Researcher: The target is a HicA-related toxin-antitoxin protein from Hyphomicrobiales, possibly just one domain of it, and the binder is a nanobody.

Target sequence: MPLPGEDAGAPVPMSSKRLEKMRTNPRNDWTIEDIVKVCRDLGMNCHRPSSGSHYTVSSGFLVGALTVPYKRPIKPVYIRQLVSLADAHVRASSGGAGE

Starting nanobody: EVQLVESGGGLVQPGGSLRLSCAASDYTSSNNDMGWYRQAPGKGREFVAAINRRGSTRYADSVKGRFTISRDNSKNTVYLQMNSLRAEDTAVYYCAAVRIVDGFKLYWGQGTQVTVSS

The predicted pose of the binder on its target:
């Protein structure tokens, strides 16, 4: 029997309000801390190497990873890529690699 | 468009080894993350391993220590060395590539069957 709280195909519980704001306005003044919070909300990995100017965002369910420069503000291209990665992560965590 | 062709699947006894290969066409191998997924009958595809363009690797917990992903950029080829195989590793294994510039668009191969049984 599935555990209580396991939801097959329920996209809303895996969403992040911050991610939705990033989706609608990727040009906002987003910071690396905003990205860290999105990763925490969704169960994605967000890792800063011991030295360097980049964070790595990845999913335990996906091949691809995103490398994001640390410098504020985060350029909109990286915000859009984060949204895409997060959407793929949520879809994959519910039972399949995306189509 | 990226085309991916897997090879190296087959039948193997528990505890045995196989090496899968994935050749990529129309592609500068140094510019993409590549990896492997697998799909057992009646289940969804699950992540197995990934390697980025710089050679950094990631693995699913279920295969860590047994599987090794590597790449040969001169041949546009990614390999999955699978050791200490178990019955639960039985699946179709799919090579995958990601084009990050298009929002993590995934490209898939046709799959290669791996069967672990006596």
């Amino acid at each position: 029997m599935p555990l209580p709280g396991e939801d097959a195909g329920a996209p809303v519980p895996m969403s992040s309000k911050r991610l939705e704001k990033m989706r609608t306005n990727p040009r906002n003044d987003w910071t690396i801390e905003d990205i860290v919070k999105v990763c925490r909300d969704l169960g994605m990995n967000c890792h800063r190497p011991s030295s360097g100017s980049h964070y790595t965002v990845s999913s335990g369910f996906l091949v691809g990873a995103l490398t994001v420069p640390y410098k504020r503000p985060i350029k909109p291209v990286y915000i859009r890529q984060l949204v895409s990665l997060a959407d793929a992560h949520v879809r994959a965590s519910s039972g399949g690699a995306g189509e | 468009e990226v085309q991916l062709v897997e090879s190296g699947g087959g039948l193997v006894q528990p505890g045995g080894s196989l090496r899968l290969s994935c050749a990529a066409s129309d592609y500068t191998s140094s510019n993409n993350d590549m990896g492997w997924y697998r799909q057992a009958p009646g289940k969804g595809r699950e992540f197995v391993a990934a390697i980025n363009r710089r050679g950094s690797t990631r693995y699913a917990d279920s295969v860590k220590g047994r599987f090794t992903i590597s790449r040969d950029n001169s041949k546009n080829t990614v390999y999955l060395q699978m050791n200490s195989l178990r019955a639960e590793d039985t699946a179709v294994y799919y090579c995958a590539a990601v084009r990050i510039v298009d929002g993590f668009k995934l490209y898939w191969g046709q799959g290669t069957q791996v069967t672990v049984s006596s």

Where does it sit?

Modeller: On a target loop running from Ser59 to Ala65, the flanking strand residues Ser58 and Leu66, and a helix bearing Gln81, Ser84, Leu85 and Ala88. All structures and binding effects here are computed, and none is measured. Numbering is sequential along each chain and follows no antibody scheme. Each trial makes a substitution in the binder and is compared with the running best.

Researcher: The first trial is F104L. In CDR3, Phe104 lies against target Gly64, Ala65, Leu66, Gln81 and Leu85. What happens?

Modeller: It is predicted to improve binding and becomes the running best. Leu104 keeps only target Leu85, while binder Arg45 picks up target Ala97. The contacts do not explain why the smaller side chain fares better.

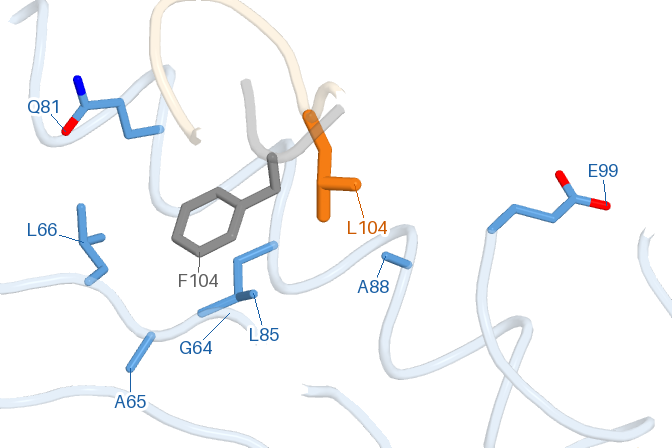
F104L near target Gly64, Leu66 and Leu85, with the old side chain gray, the new one orange and target residues blue. The close-ups each come from a single predicted structure, whose polar contacts are dashed; the text counts only contacts that most of the models share.

Researcher: What about L106E? Leu106, also in CDR3, touches target Glu99.

Modeller: Predicted affinity rises sharply, so Glu106 is carried forward. It only grazes target Val63, but the backbone of binder Leu104 now hydrogen-bonds to target Ser84. Binder Asp33 loses its contact with target Gly64, and binder Arg45 leaves target Ala97. The benefit may be indirect, with a charged residue favoring solvent and letting CDR3 settle against the helix.

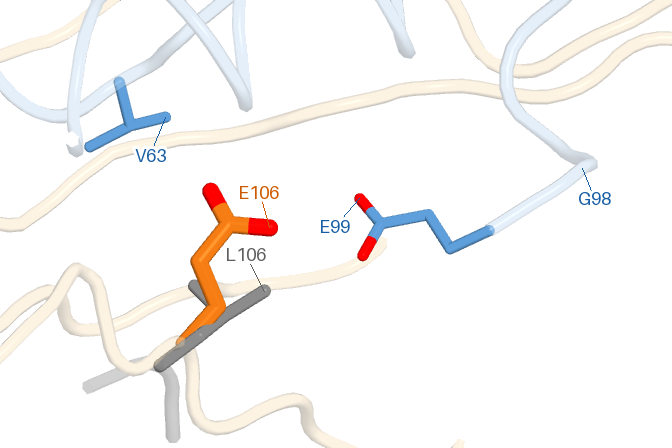
L106E with target Val63, Gly98 and Glu99.

Researcher: And G103Q, where the CDR3 glycine just brushes target Ser84?

Modeller: The predicted effect is negative. Gln103 makes no more of that contact, and the bond from binder Leu104 to target Ser84 disappears. Glycine's flexibility may help the neighboring backbone reach the helix.

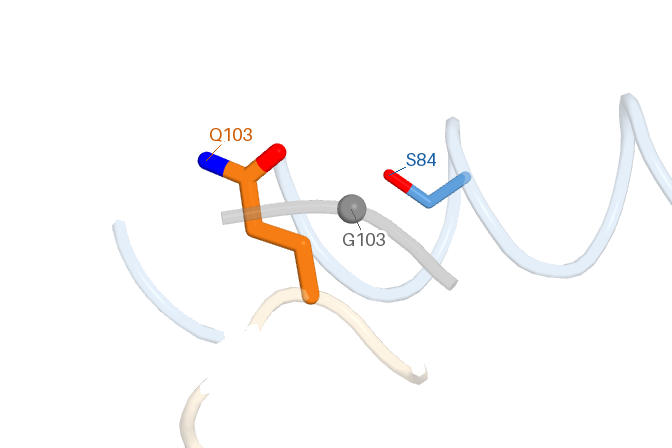
G103Q beside target Ser84.

Researcher: In CDR2, Ala50 rests against target Val63. How does A50Y fare?

Modeller: It is predicted to bind much more weakly. Tyr50 reaches target Ala65 as well as Val63, and binder Arg58 gains a hydrogen bond to the target's Gly64 backbone, but binder Leu104 loses its bond to target Ser84. The ring is probably too bulky to let the target loop sit as before.

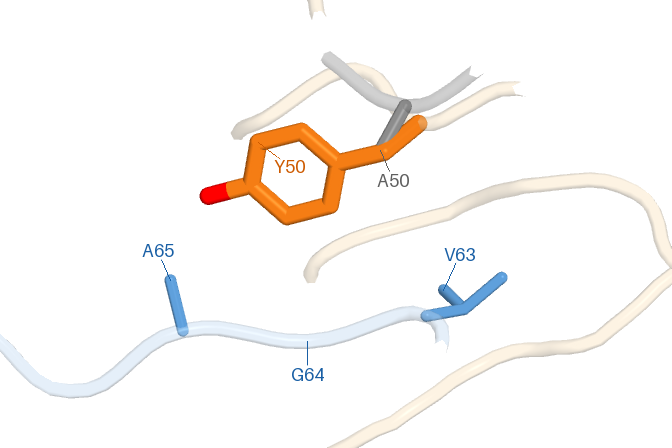
A50Y with target Val63, Gly64 and Ala65.

Researcher: Val98 in CDR3 contacts target Val63 and Gly64. What does V98L do?

Modeller: It is predicted to be very harmful. Leu98 keeps target Gly64 but loses Val63. Binder Asp33, Arg58 and Ile100 gain contacts, while the bond to target Ser84 goes. Valine's compact, branched shape seems to fit this loop better than a longer hydrophobic chain.

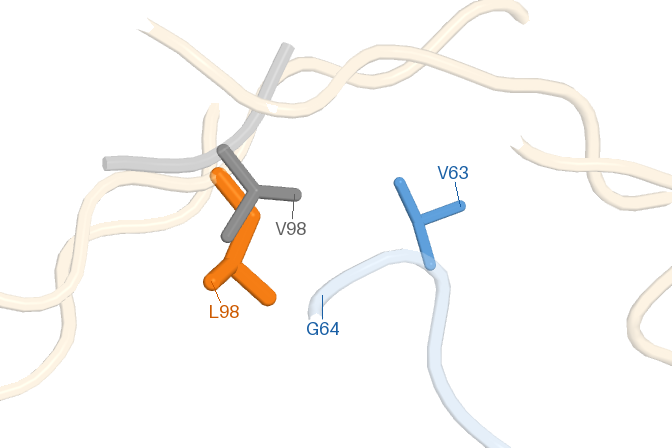
V98L with target Val63 and Gly64.

Researcher: Gly35 in CDR1 makes only faint contact with target Val63. What is the prediction for G35D?

Modeller: A large fall in predicted affinity. The complex cannot be placed reliably, so there are no new contacts to read. A carboxylate here would plausibly be buried against a hydrophobic valine, at the cost of its surrounding water.

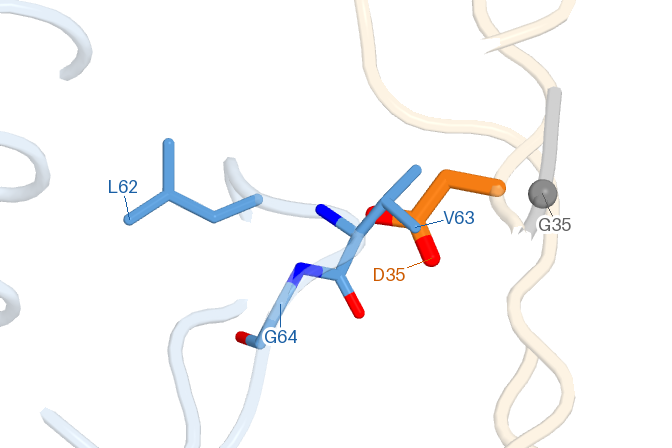
G35D laid onto the earlier design's pose, with target Leu62, Val63 and Gly64.

Researcher: How about R58H? Arg58, in CDR2, leans on the target's Ser58 and hydrogen-bonds to the backbone of target Ser59, Leu62 and Val63.

Modeller: That is predicted to impair binding. His58 retains those interactions except the bond to Val63. Binder Asp33 and Ile100 gain contacts, but binder Leu104 lets go of target Ser84. Histidine can donate hydrogen bonds, yet probably lacks the reach to span the loop as arginine does.

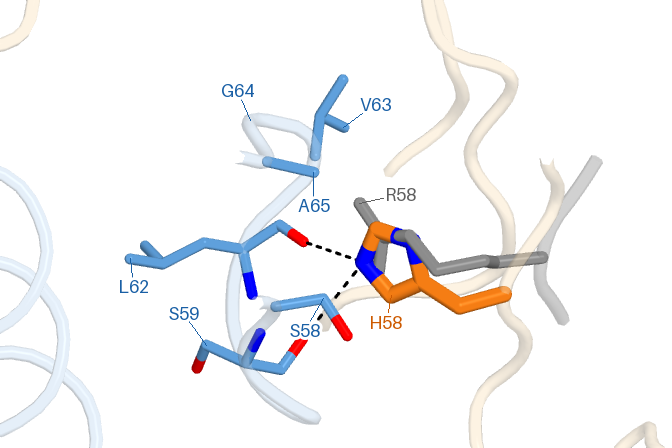
R58H with target Ser58, Ser59, Leu62 and Val63.

Researcher: What of G35Y, replacing the glycine at the edge of target Val63?

Modeller: The predicted effect is strongly negative, and no dependable binding arrangement emerges. An aromatic ring likely needs space that the target loop occupies.

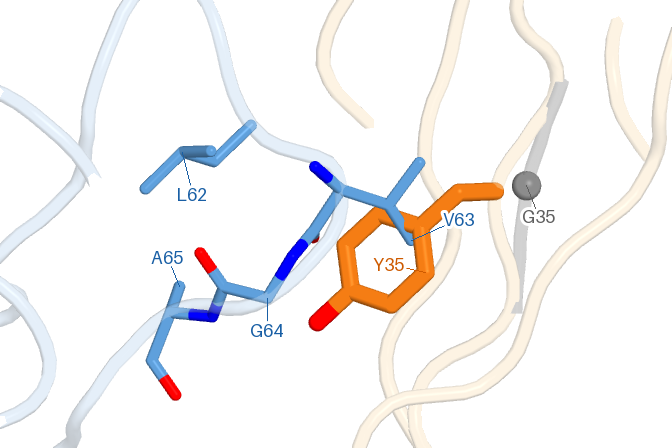
G35Y laid onto the earlier design's pose, with target Leu62, Val63, Gly64 and Ala65.

Researcher: And G35L, at that same glycine near target Val63?

Modeller: It is predicted to impair binding severely, again leaving the pose uncertain. Leucine would suit a valine chemically, so lack of room is a likelier explanation at this position than polarity.

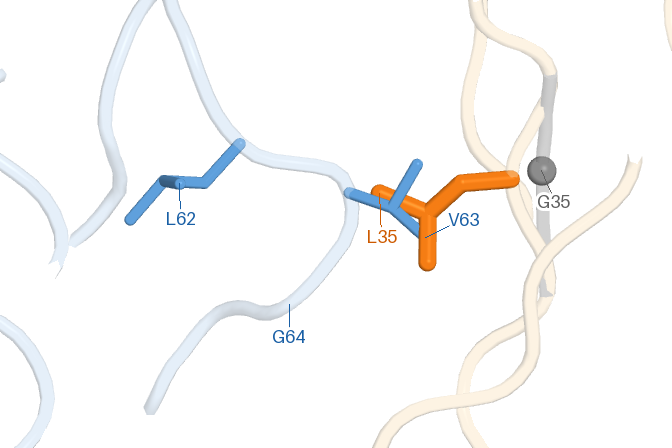
G35L laid onto the earlier design's pose, with target Leu62, Val63 and Gly64.

Researcher: R58M replaces the arginine that bonds to the backbone of target Ser59, Leu62 and Val63. What follows?

Modeller: Predicted affinity falls steeply, with no trustworthy structure for the complex. Methionine is long and flexible, but its side chain has no donors for backbone carbonyls, which suggests that length alone is insufficient.

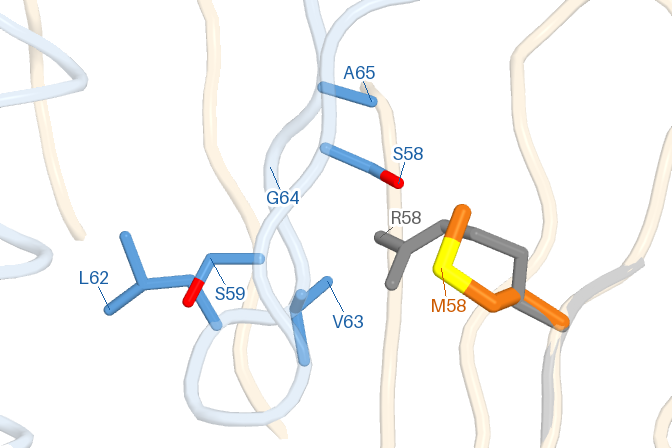
R58M laid onto the earlier design's pose, with target Ser58, Ser59, Leu62 and Val63.

Researcher: And R58N, in place of that arginine and its bonds to the target loop?

Modeller: This variant is predicted to bind far more weakly. Asn58 merely skims target Ser59 and makes none of those bonds. Binder Asp33 and Ile100 add contacts, and the bond to target Ser84 is lost. The amide has donors but is presumably too short, so the position seems to need both reach and hydrogen bonding.

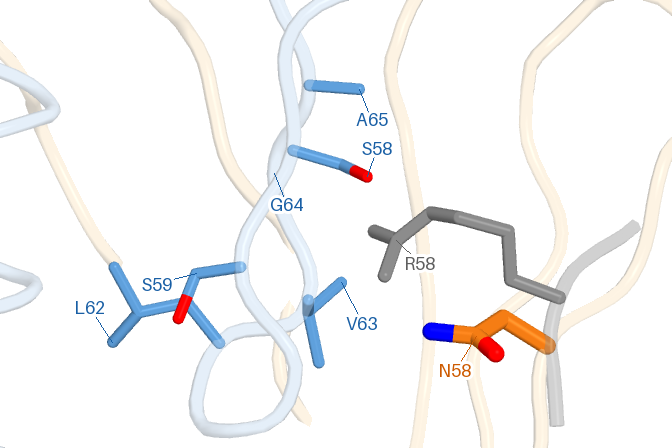
R58N with target Ser58, Ser59, Leu62 and Val63.

Researcher: What does L104Y do? Leu104 touches target Leu85, and its backbone bonds to target Ser84.

Modeller: It is predicted to be helpful, and joins Glu106 in the running best. Tyr104 keeps the Ser84 bond, nestles among target Leu62, Gly64, Ser84, Leu85 and Ala88, and hydrogen-bonds to the Gly64 backbone. Binder Asp33 regains target Gly64, and binder Ile100 meets target Leu66. The ring appears to fill the space between loop and helix, with its hydroxyl providing an anchor that the original phenylalanine lacked.

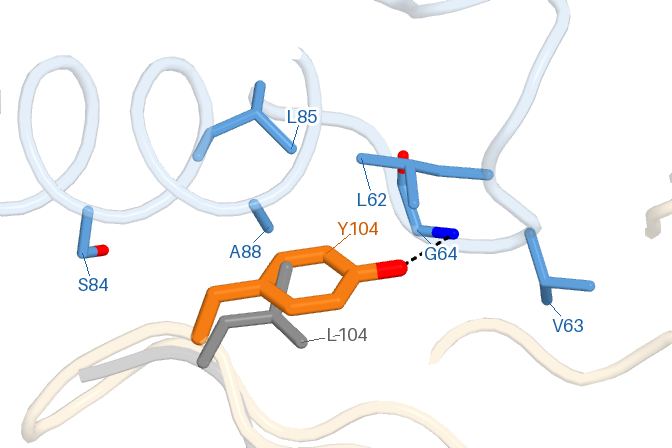
L104Y with target Leu62, Gly64, Ser84, Leu85 and Ala88.

Researcher: Asp33 in CDR1 touches target Gly64 and hydrogen-bonds to the backbone of target Ala65. How does D33N compare?

Modeller: It is predicted to be very harmful, and the binder's placement becomes unreliable. Asparagine is nearly the same size, so the charge may matter: a carboxylate is a stronger acceptor for a backbone NH than an amide is.

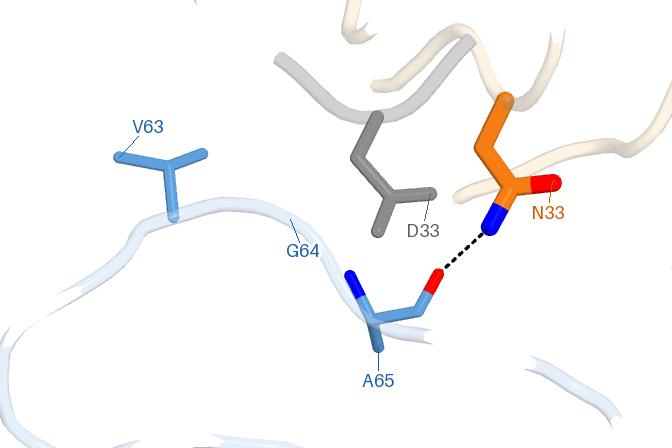
D33N with target Val63, Gly64 and Ala65.

Researcher: And D33E, for the same aspartate beside target Gly64 and Ala65?

Modeller: Predicted affinity falls a long way. Glu33 still bonds to target Ala65, but loses Gly64, and the binder shifts. New contacts form, including a bond from binder Asn52 to target Thr67. However, framework Tyr37 loses its contact with target Leu62 and its bond to target Val63, and framework Phe47 leaves target Phe61. The extra methylene probably preserves the Ala65 bond only by displacing the binder.

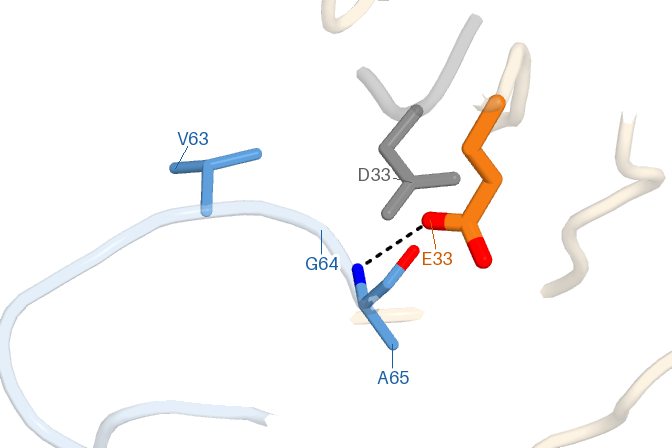
D33E with target Val63, Gly64 and Ala65.

Researcher: Ile100 in CDR3 lies against target Leu66 and Gln81. What about I100F?

Modeller: It is predicted to be harmless, with no clear gain, so the running best keeps isoleucine. Phe100 holds both contacts and adds target Leu85. There seems to be room for a larger hydrophobic group here, but little reward for it.

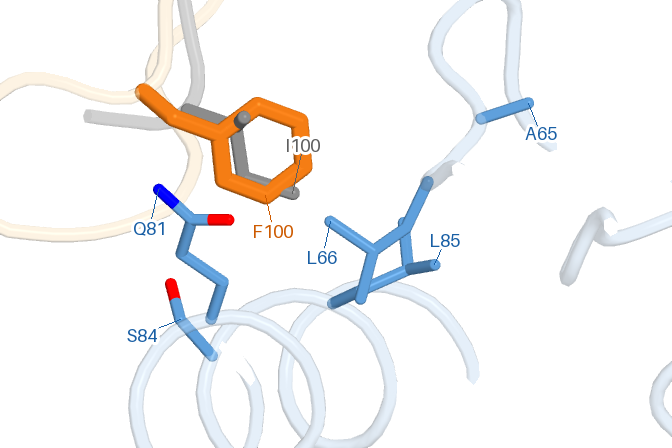
I100F with target Leu66, Gln81 and Leu85.

Researcher: What does R58M do with Tyr104 present? Arg58 still bonds to the backbone of target Ser59, Leu62 and Val63.

Modeller: Once more the predicted effect is strongly negative, and no pose can be trusted. The added contacts of binder Tyr104 apparently cannot make up for the arginine's hydrogen bonds.

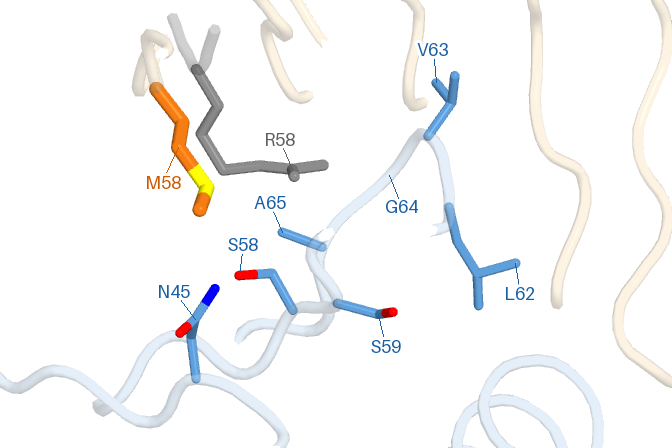
R58M laid onto the earlier design's pose, with target Asn45, Ser58, Ser59, Leu62 and Val63.

Researcher: And Y104T? Tyr104 bridges target Leu62 and Gly64 in the loop and Ser84, Leu85 and Ala88 in the helix.

Modeller: It is predicted to impair binding greatly. Thr104 bonds to target Ser84 through both backbone and side chain, but the ring's packing and the bond to target Gly64 vanish. Binder Ile100 also loses target Leu66. A hydroxyl on so short a side chain likely leaves the space unfilled.

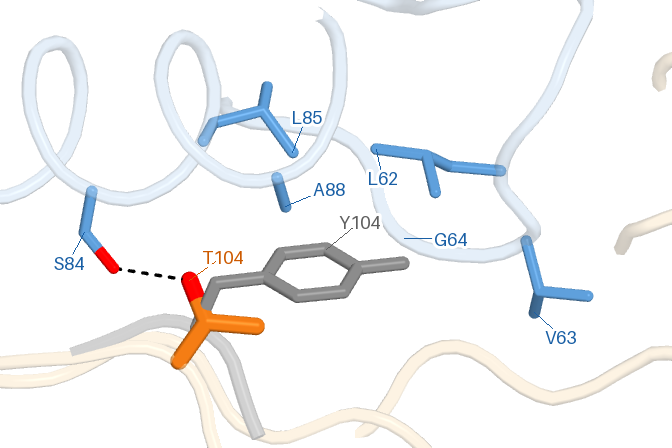
Y104T with target Leu62, Gly64, Ser84, Leu85 and Ala88.

Researcher: Ala96 in CDR3 lightly touches target Val63. How does A96L fare?

Modeller: It is predicted to bind much more weakly. Leu96 is still only in marginal contact with target Val63, and binder Tyr37 gains a bond to the target's Phe61 backbone. These contacts do not account for the loss, though crowding within the binder is possible.

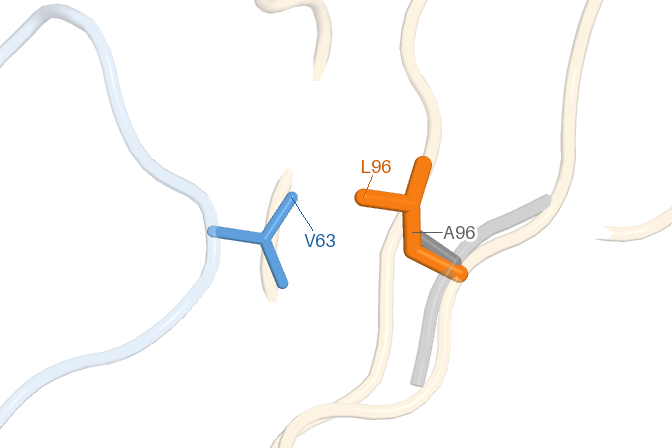
A96L beside target Val63.

Researcher: What about G35K, at the glycine bordering target Val63?

Modeller: Predicted affinity falls sharply, and the complex has no reliable arrangement. Acidic, aromatic, aliphatic and basic replacements all behave this way, which points to side-chain bulk as the shared problem.

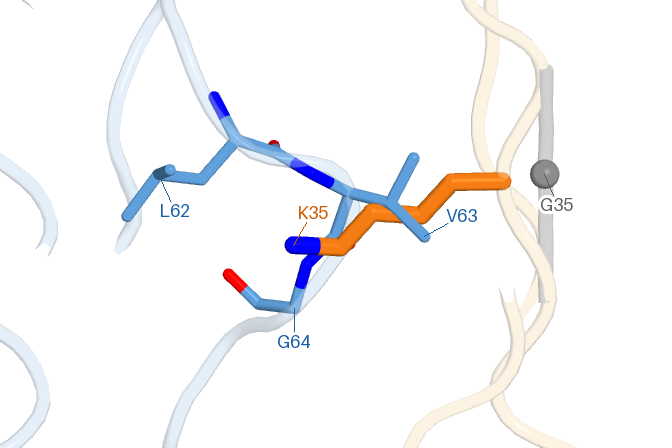
G35K laid onto the earlier design's pose, with target Leu62, Val63 and Gly64.

Researcher: Which design is best overall?

Modeller: The one carrying F104Y and L106E relative to the start. It is predicted to bind far more tightly than the starting nanobody, and its interface is modelled with confidence.

Final nanobody: EVQLVESGGGLVQPGGSLRLSCAASDYTSSNNDMGWYRQAPGKGREFVAAINRRGSTRYADSVKGRFTISRDNSKNTVYLQMNSLRAEDTAVYYCAAVRIVDGYKEYWGQGTQVTVSS

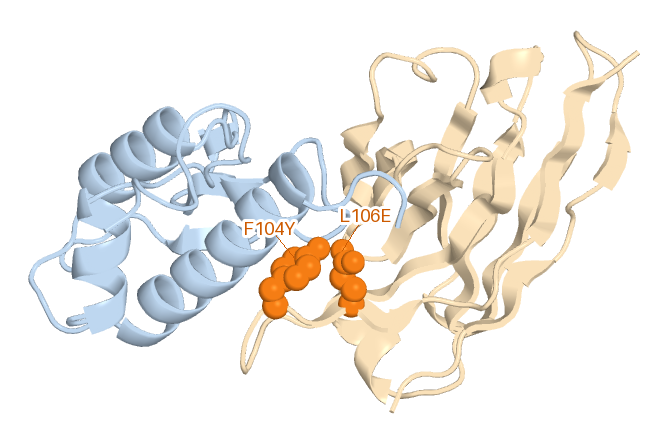
The whole final complex, with the target pale blue, the binder pale orange and side chains that differ from the start as orange spheres.

Researcher: So what does this target want from a binder?

Modeller: The predictions favor a close fit around target Val63, with hydrogen bonds to the surrounding loop backbone. Binder Arg58 supplies long-reaching donors, and binder Asp33 a short, charged acceptor. The binder's framework residues Tyr37 and Phe47 cradle the loop, although no trial varies them. Around them, the binder does best with small or compact residues: Gly35, Ala50, Ala96 and Val98.

Toward the helix, the predictions favor binder Tyr104 bridging both target elements, flexible Gly103 beside it, and glutamate over leucine at 106. Binder position 100 accepts isoleucine or phenylalanine. They argue against adding bulk around target Val63, changing the length or charge of binder Asp33, shortening binder Arg58 or removing its donors, and putting a small polar residue at binder position 104.